Substitutions in a nanobody against a phosphopantetheine-binding protein

The target is a phosphopantetheine-binding protein from Bacillales: MNINVMDVLLEIIKKYYKQSSDIEINKNTKIKTLKFDSISFIRIIVEIEERLNIQFDDDFLLIEKYEILGDLEKYVLQKLNDSRT

The starting nanobody, numbered sequentially along its chain: QVQLQESGGGLVQPGGSLRLSCAASGSISSRNIMGWYRQAPGKQREPVAISLSTAPPLYAEPVKGRFTISRDNAQNKVYLQMNSLKPEDTAVYYCWLYDRRTGRQSWGQGTQVTVSS

A model of the two together, with the target as the first chain:
């Protein structure tokens, strides 16, 4: 499976990112600058789980677990590797 | 196949209360999340309240302090107590279930809530 996790995350996040600015969103982007409330973050996780066929640990459903987008990418990569065993 | 049946919608005056109920039936894993979304005319469907199994419920900012989600896990039912209702709460409210074992989302048919004098 040739999946670029960051590309998938960016597609999903851009569906829910409501700012009109043309800022670049990349792995160094602080998640708080995206201004998601915690309930909107669940929608993002659900779509990640569906798209990548992985399951987040319950504690990692909370937006507060991640500082930058790269933290989310790293966690998703770990869960992908776990599901491939 | 999961079926979701909402009830409890209706017409209410501003400041009033309604209690929505949703019953889930069918093949439902023990690892699921239930909640409520709503859709006002001309707007996108948005989440309102989500019941989590190991954390406090999540609420959309406009409803915090006014709406309370609760869940009966034994019967796979979820409820939404809506207090201090405002005209901007007028929408079709949809029950939502996310089965975390299968990755599948299920939606009810919706129940209309109208807040108007």
């Amino acid at each position: 499976m040739n999946i670029n996790v960051m590309d998938v995350l960016l597609e999903i996040i851009k569906k829910y990112y409501k700012q009109s600015s043309d800022i670049e969103i990349n792995k160094n982007t602080k998640i708080k600058t995206l201004k998601f409330d915690s309930i909107s973050f669940i929608r993002i996780i659900v779509e990640i789980e569906e798209r990548l066929n992985i399951q987040f640990d319950d504690d990692f459903l909370l937006i507060e677990k991640y500082e930058i987008l790269g933290d989310l990418e790293k966690y998703v990569l770990q869960k992908l590797n776990d599901s491939r065993t | 196949q999961v079926q979701l049946q909402e009830s409890g919608g209706g017409l209410v005056q501003p400041g009033g209360s309604l209690r929505l109920s949703c019953a889930a039936s069918g093949s439902i894993s023990s690892r699921n999340i239930m909640g409520w979304y709503r859709q006002a005319p001309g707007k996108q469907r948005e989440p309102v309240a989500i019941s989590l199994s190991t954390a406090p419920p999540l609420y959309a900012e406009p409803v915090k302090g006014r709406f309370t989600i609760s869940r009966d896990n034994a019967q796979n039912k979820v409820y939404l107590q809506m207090n201090s209702l405002k005209p901007e709460d007028t929408a079709v409210y949809y029950c939502w279930l996310y089965d975390r074992r299968t990755g599948r989302q299920s939606w009810g048919q919706g129940t209309q809530v109208t807040v108007s004098s």

Every structure and binding outcome here is a computed prediction, with no measurement behind it.

1. With I50->F in CDR2, predicted binding is about the same as for the parent sequence, meaning the best design so far. Isoleucine already lies against target I39 and I42. The larger ring also reaches target R43, but binder W96 and Q105 lose their packing on target V46, so gains and losses may cancel. I50 stays.

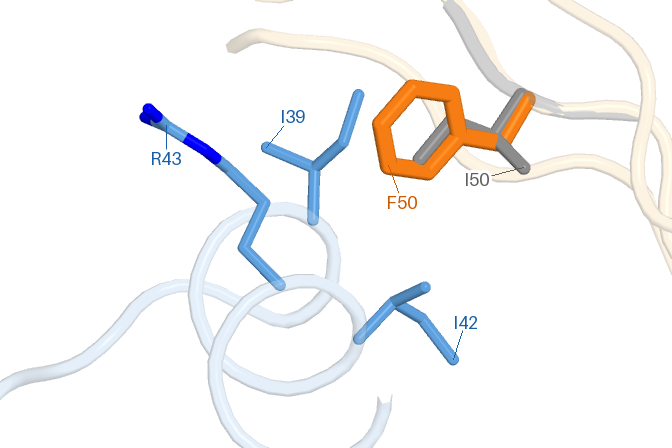
I50->F beside target I39, I42 and R43, with the old side chain gray, the new one orange and target residues blue. Throughout, dashed lines are the polar contacts of just the one model drawn; the text goes by what most predictions agree on, which may be fewer bonds.

2. Our model estimates that Y59->W in CDR2 with Y98->L in CDR3 diminishes binding, and neither is kept. Binder Y98 rests on target V46 and E49 and hydrogen-bonds to E49. Leucine has no hydroxyl and only grazes the surface, and the pose shifts. Position 59 hardly meets the target either way, so I suspect position 98, though the pair cannot settle that.

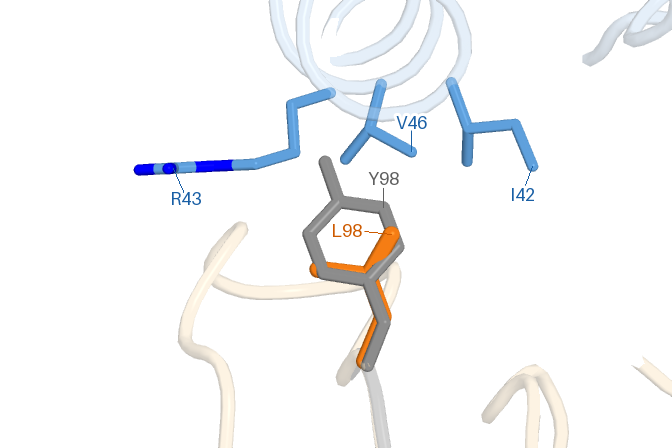
Y98->L near target I42, R43 and V46, with the old binder superimposed on the new pose.

3. As for T54->S and Y59->N in CDR2, the mutant is predicted to bind worse, and both are dropped. Serine turns a glancing contact with target D58 into packing and a hydrogen bond, while position 59 still just brushes target I39. Binder Q105 comes off target V46, but the contacts give no clear explanation.

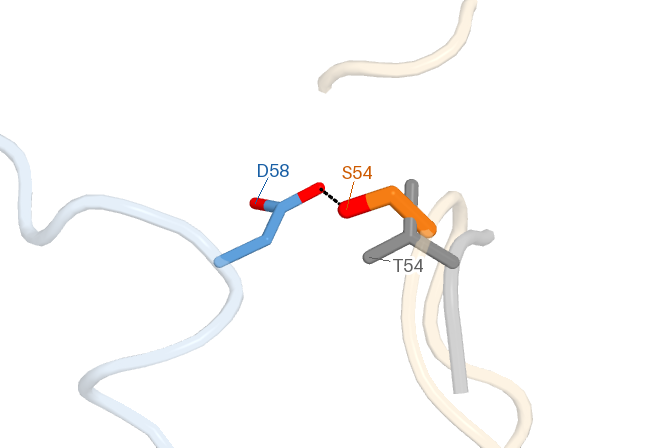
T54->S beside target D58.

4. With R31->S in CDR1 and L58->A in CDR2, predicted binding is weaker, so the parent sequence stands. Serine gives up the arginine's salt bridge to target D58 and hydrogen bond to target Q55. Alanine still touches target S38 and I39 but falls short of I42. Either loss could matter.

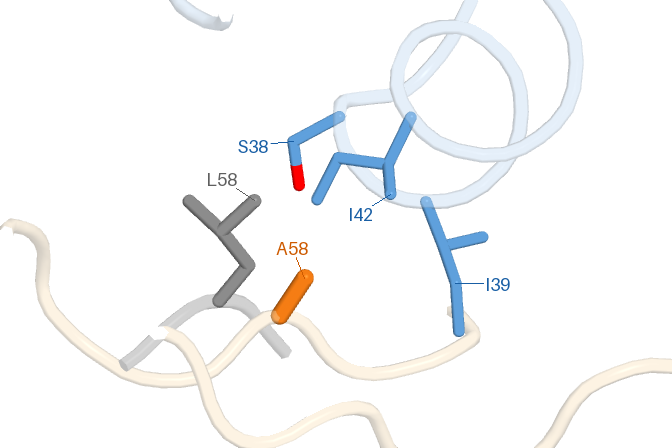
L58->A with target S38, I39 and I42.

5. Our model estimates that L52->V in CDR2 greatly diminishes binding, and leucine stays. Leucine only skims target I42, and valine skims both I42 and L61. The shorter, beta-branched side chain may fit its surroundings poorly, but such faint contacts do not explain so large an effect.

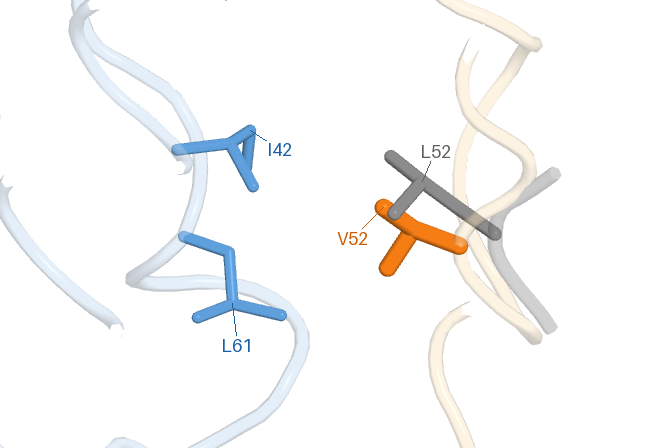
L52->V near target I42 and L61.

6. As for G103->R in CDR3, the mutant is expected to bind better and becomes the parent sequence. Glycine scarcely reaches target E50, whereas arginine lies along target E49, E50 and N53 and hydrogen-bonds to N53. A long, positive side chain plausibly suits this acidic, polar patch. Binder L52 also settles onto target I42.

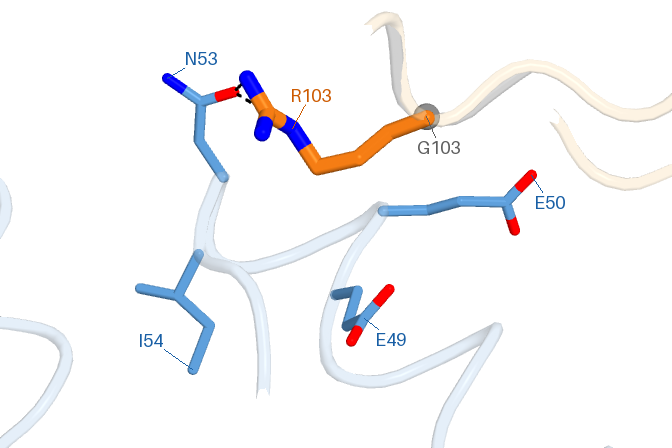
G103->R with target E49, E50, N53 and I54.

7. With Y98->H in place, predicted binding is far weaker than for the parent sequence, which keeps its tyrosine. Histidine retains the contact with target V46 and a hydrogen bond to target E49, but no longer packs against that glutamate. A hydrogen bond alone therefore seems insufficient, and the larger ring probably matters.

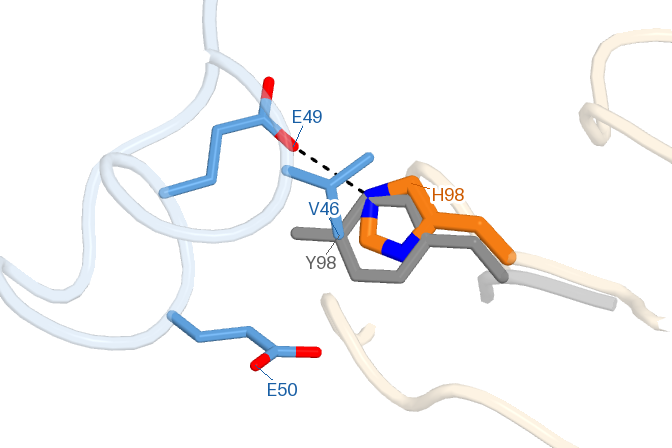
Y98->H with target V46, E49 and E50.

8. Our model estimates that A55->W in CDR2 with Y98->M sharply reduces binding, and both are discarded. The mutant cannot be placed reliably on the target, so there are no new contacts to read. Methionine lacks the tyrosine's hydroxyl for target E49, and tryptophan might crowd the spot where alanine brushes target L62, but both explanations are conjecture.

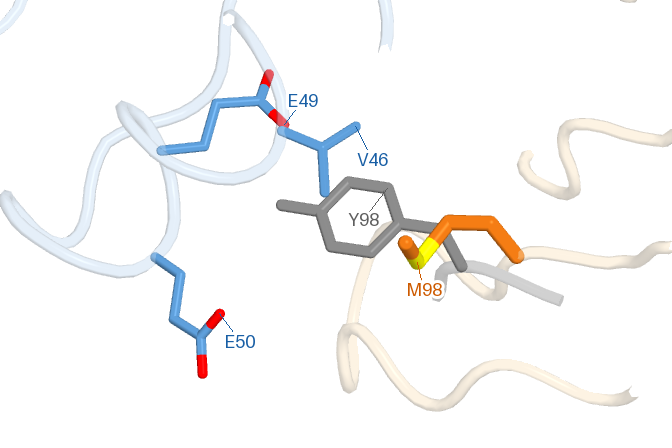
Y98->M with target V46, E49 and E50.

9. As for T54->S alone, the nanobody is predicted to bind about as well as before, and threonine stays. Both side chains pack against target D58, so the methyl group appears dispensable. This points toward Y59->N as the liability in mutant 3, although the parent sequence has changed since then.

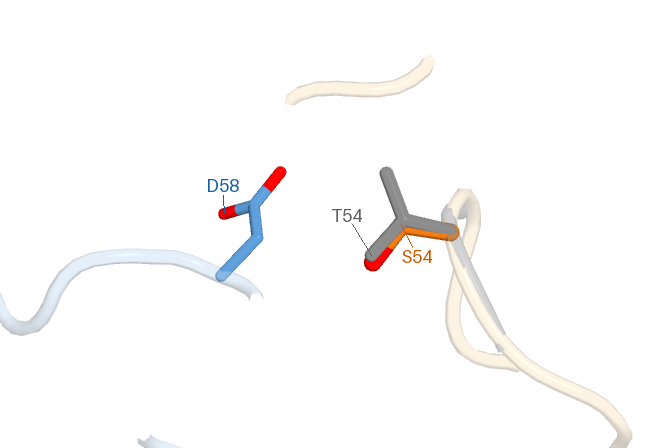
T54->S next to target D58.

10. With Y98->R in place, computed binding is much weaker, and the substitution is rejected. Arginine looks attractive here, keeping the packing on target V46 and E49 and forming salt bridges to E49 and E50. However, binder R103 loses its packing on those same glutamates, and binder L52 leaves target I42. The two arginines may be competing for one acidic patch.

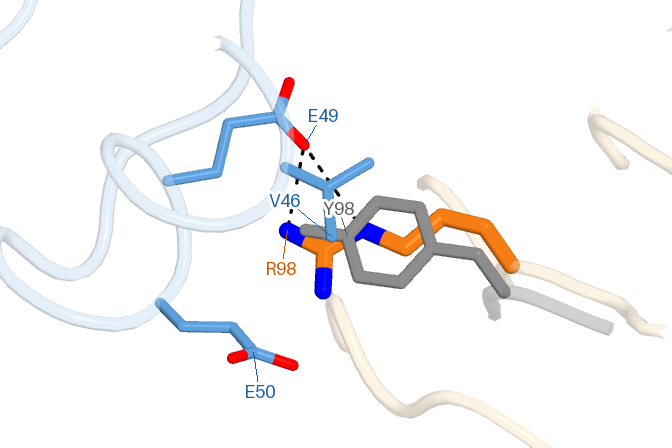
Y98->R with target V46, E49 and E50.

11. Our model estimates that L58->V with R100->Y in CDR3 greatly weakens binding, so neither is retained. In the parent sequence, L58 covers target S38, I39 and I42, while R100 forms salt bridges to target E49 and D58, hydrogen-bonds to the F56 backbone and touches L61. Tyrosine cannot supply that charge, but the mutant has no trustworthy pose, and the blame cannot be divided.

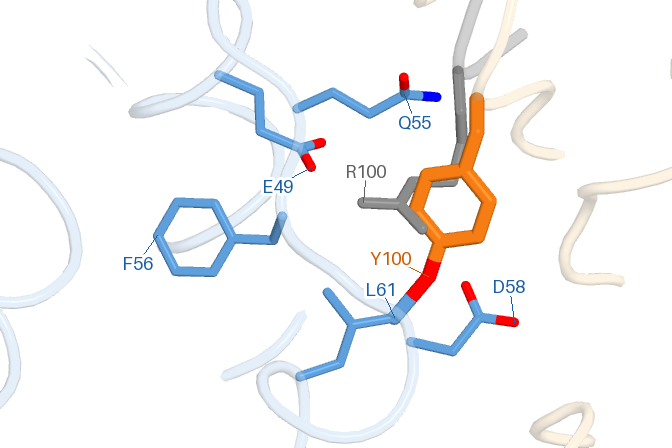
R100->Y with target E49, Q55, F56, D58 and L61.

12. As for Y98->H with R100->F, the mutant is predicted to bind far worse and is set aside. Phenylalanine rests on target Q55, with a backbone hydrogen bond to it, but both salt bridges and the bond to target F56 disappear. Histidine again loses packing on target E49. Since Y98->H is very costly alone, the phenylalanine's share is uncertain.

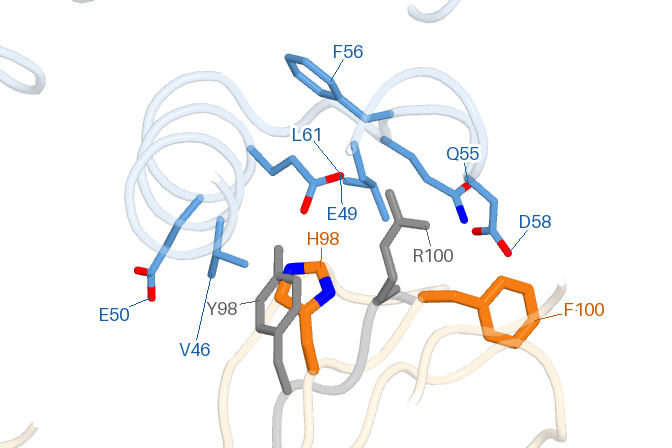
R100->F and Y98->H with target V46, E49, E50, Q55, F56, D58 and L61.

13. With I50->L in place, predicted binding is about level with the parent sequence, which is retained. Leucine covers the same target residues, I39 and I42, and a salt bridge from binder R31 to target D58 brings no evident gain. Taken with mutant 1, this suggests that position 50 accepts several hydrophobic shapes.

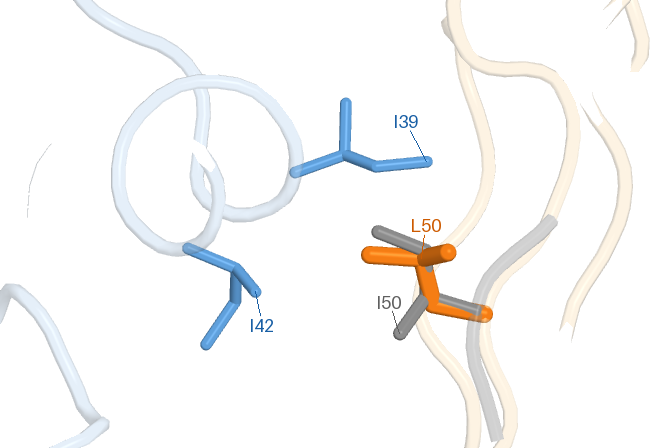
I50->L beside target I39 and I42.

14. Our model estimates that S53->G in CDR2 with R100->G severely diminishes binding, and neither goes forward. Position 53 has no lasting target contact before or after. Glycine at 100 makes only a backbone hydrogen bond to target Q55, and binder P47, T54 and W96 lose packing too. The missing arginine network is the likelier cause, though two glycines could also loosen the loops.

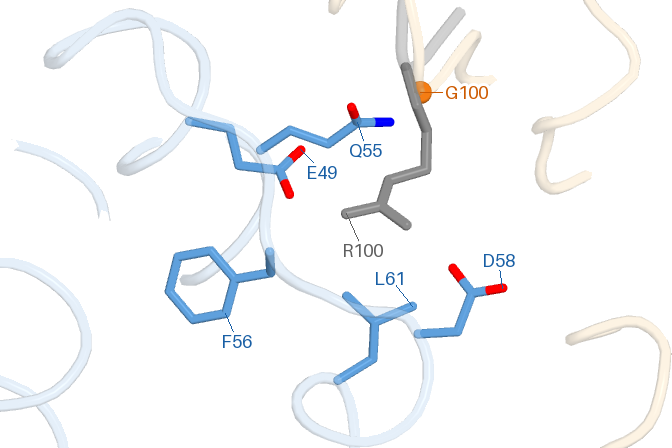
R100->G with target E49, Q55, F56, D58 and L61.

15. As for I33->F in CDR1 with T54->N, the mutant is predicted to bind better, and both enter the parent sequence. Isoleucine only grazes target L61, whereas the phenyl ring spans the hydrophobic target residues I42, V46 and L61. Asparagine replaces packing on target D58 with a hydrogen bond, a natural pairing of amide and carboxylate. Either or both could be responsible.

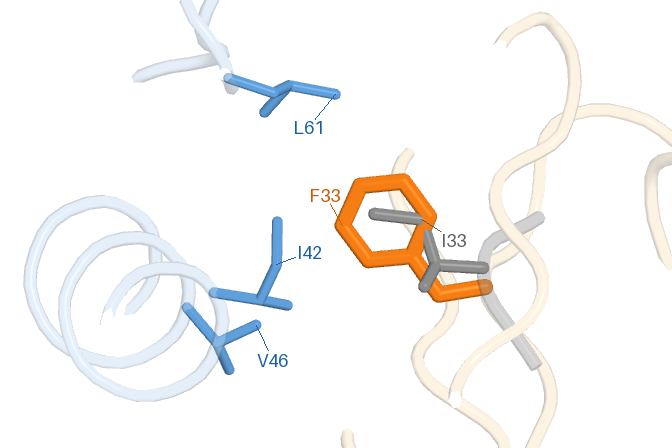
I33->F with target I42, V46 and L61.

16. With R31->D and A55->I in place, predicted binding is stronger, and this mutant becomes the parent sequence. Alanine makes no consistent contact, while isoleucine reaches target L61 and L62. Aspartate keeps a hydrogen bond to target Q55, the arginine's only contact at this stage, despite the reversed charge. The added hydrophobic packing is a tempting explanation, but neither substitution is tested alone.

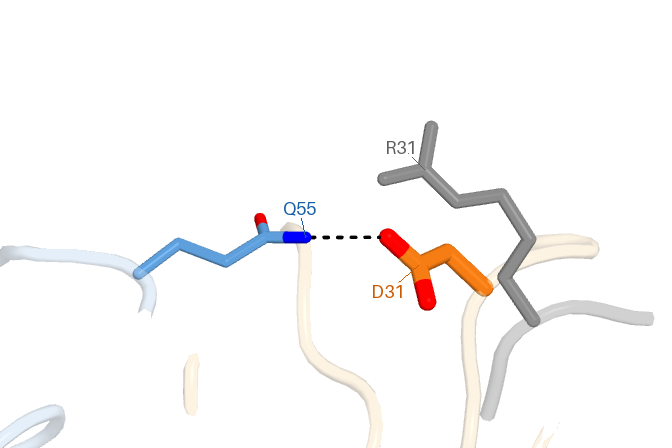
R31->D beside target Q55.

17. Our model estimates that L58->A with D99->N in CDR3 reduces binding, and both are dropped. Alanine holds on to target I39 but loses S38 and I42, and binder D31 loses its bond to target Q55. Position 99 has no stable target contact either way. The echo of mutant 4 suggests that leucine's reach matters, although an indirect effect of N99 remains possible.

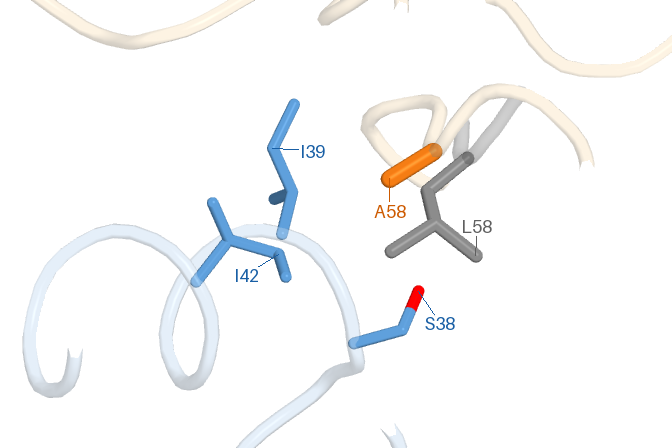
L58->A near target S38, I39 and I42.

18. As for Y98->S, the mutant is expected to bind far worse, and tyrosine stays. Serine has a hydroxyl but is apparently too short to deliver it to target E49, and it makes only marginal contact with target V46. Binder Q105 also loses its hydrogen bond to target E50.

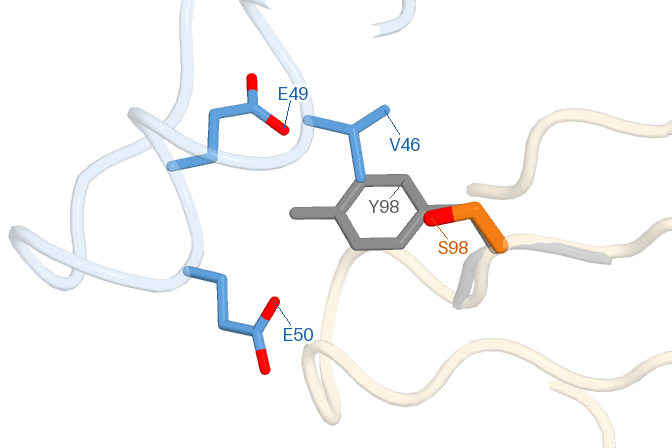
Y98->S with target V46, E49 and E50.

The best design overall is mutant 16, which carries R31->D, I33->F, T54->N, A55->I and G103->R. Its interface is modelled with confidence, and it is predicted to bind far better than the starting nanobody.

Its sequence is: QVQLQESGGGLVQPGGSLRLSCAASGSISSDNFMGWYRQAPGKQREPVAISLSNIPPLYAEPVKGRFTISRDNAQNKVYLQMNSLKPEDTAVYYCWLYDRRTRRQSWGQGTQVTVSS

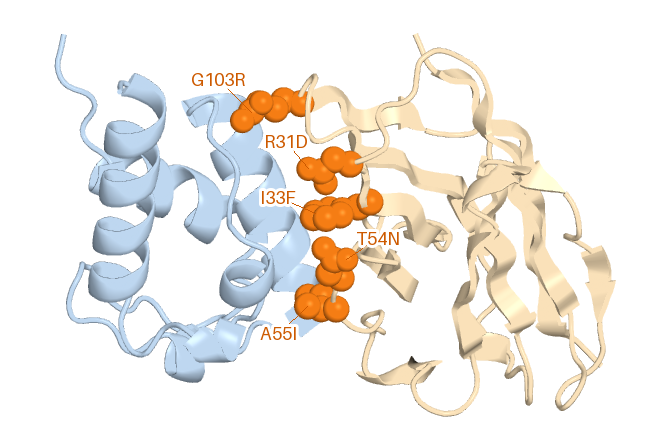
The whole final complex, with the target pale blue, the binder pale orange and side chains that differ from the start as orange spheres.

The predictions favor a binder that meets the target's acidic residues through CDR3. Position 98 wants tyrosine, which combines packing on target V46 and E49 with a hydrogen bond to E49. Position 100 appears to want arginine, bridging target E49 and D58, although it is only ever replaced alongside another substitution. Arginine at 103, reaching target E50, N53 and I54, is the one improvement shown in isolation.

They also favor hydrophobic cover for the target's nonpolar surface. Binder I50 and L58 sit over target I39 and I42, with framework P47 and Y37 against neighboring target R43. Binder F33 spans target I42, V46 and L61, and binder I55 meets target L61 and L62. These last two arrive with the hydrogen-bonding N54 and D31 respectively, so the credit belongs to the pairs. Position 50 tolerates leucine or phenylalanine without benefit.

On this evidence, avoid replacing binder Y98, removing the charge at 100, putting valine at 52 and, less certainly, shortening L58 or changing Y59. New salt bridges deserve caution too, since arginine at 98 makes them and is still predicted to bind far worse.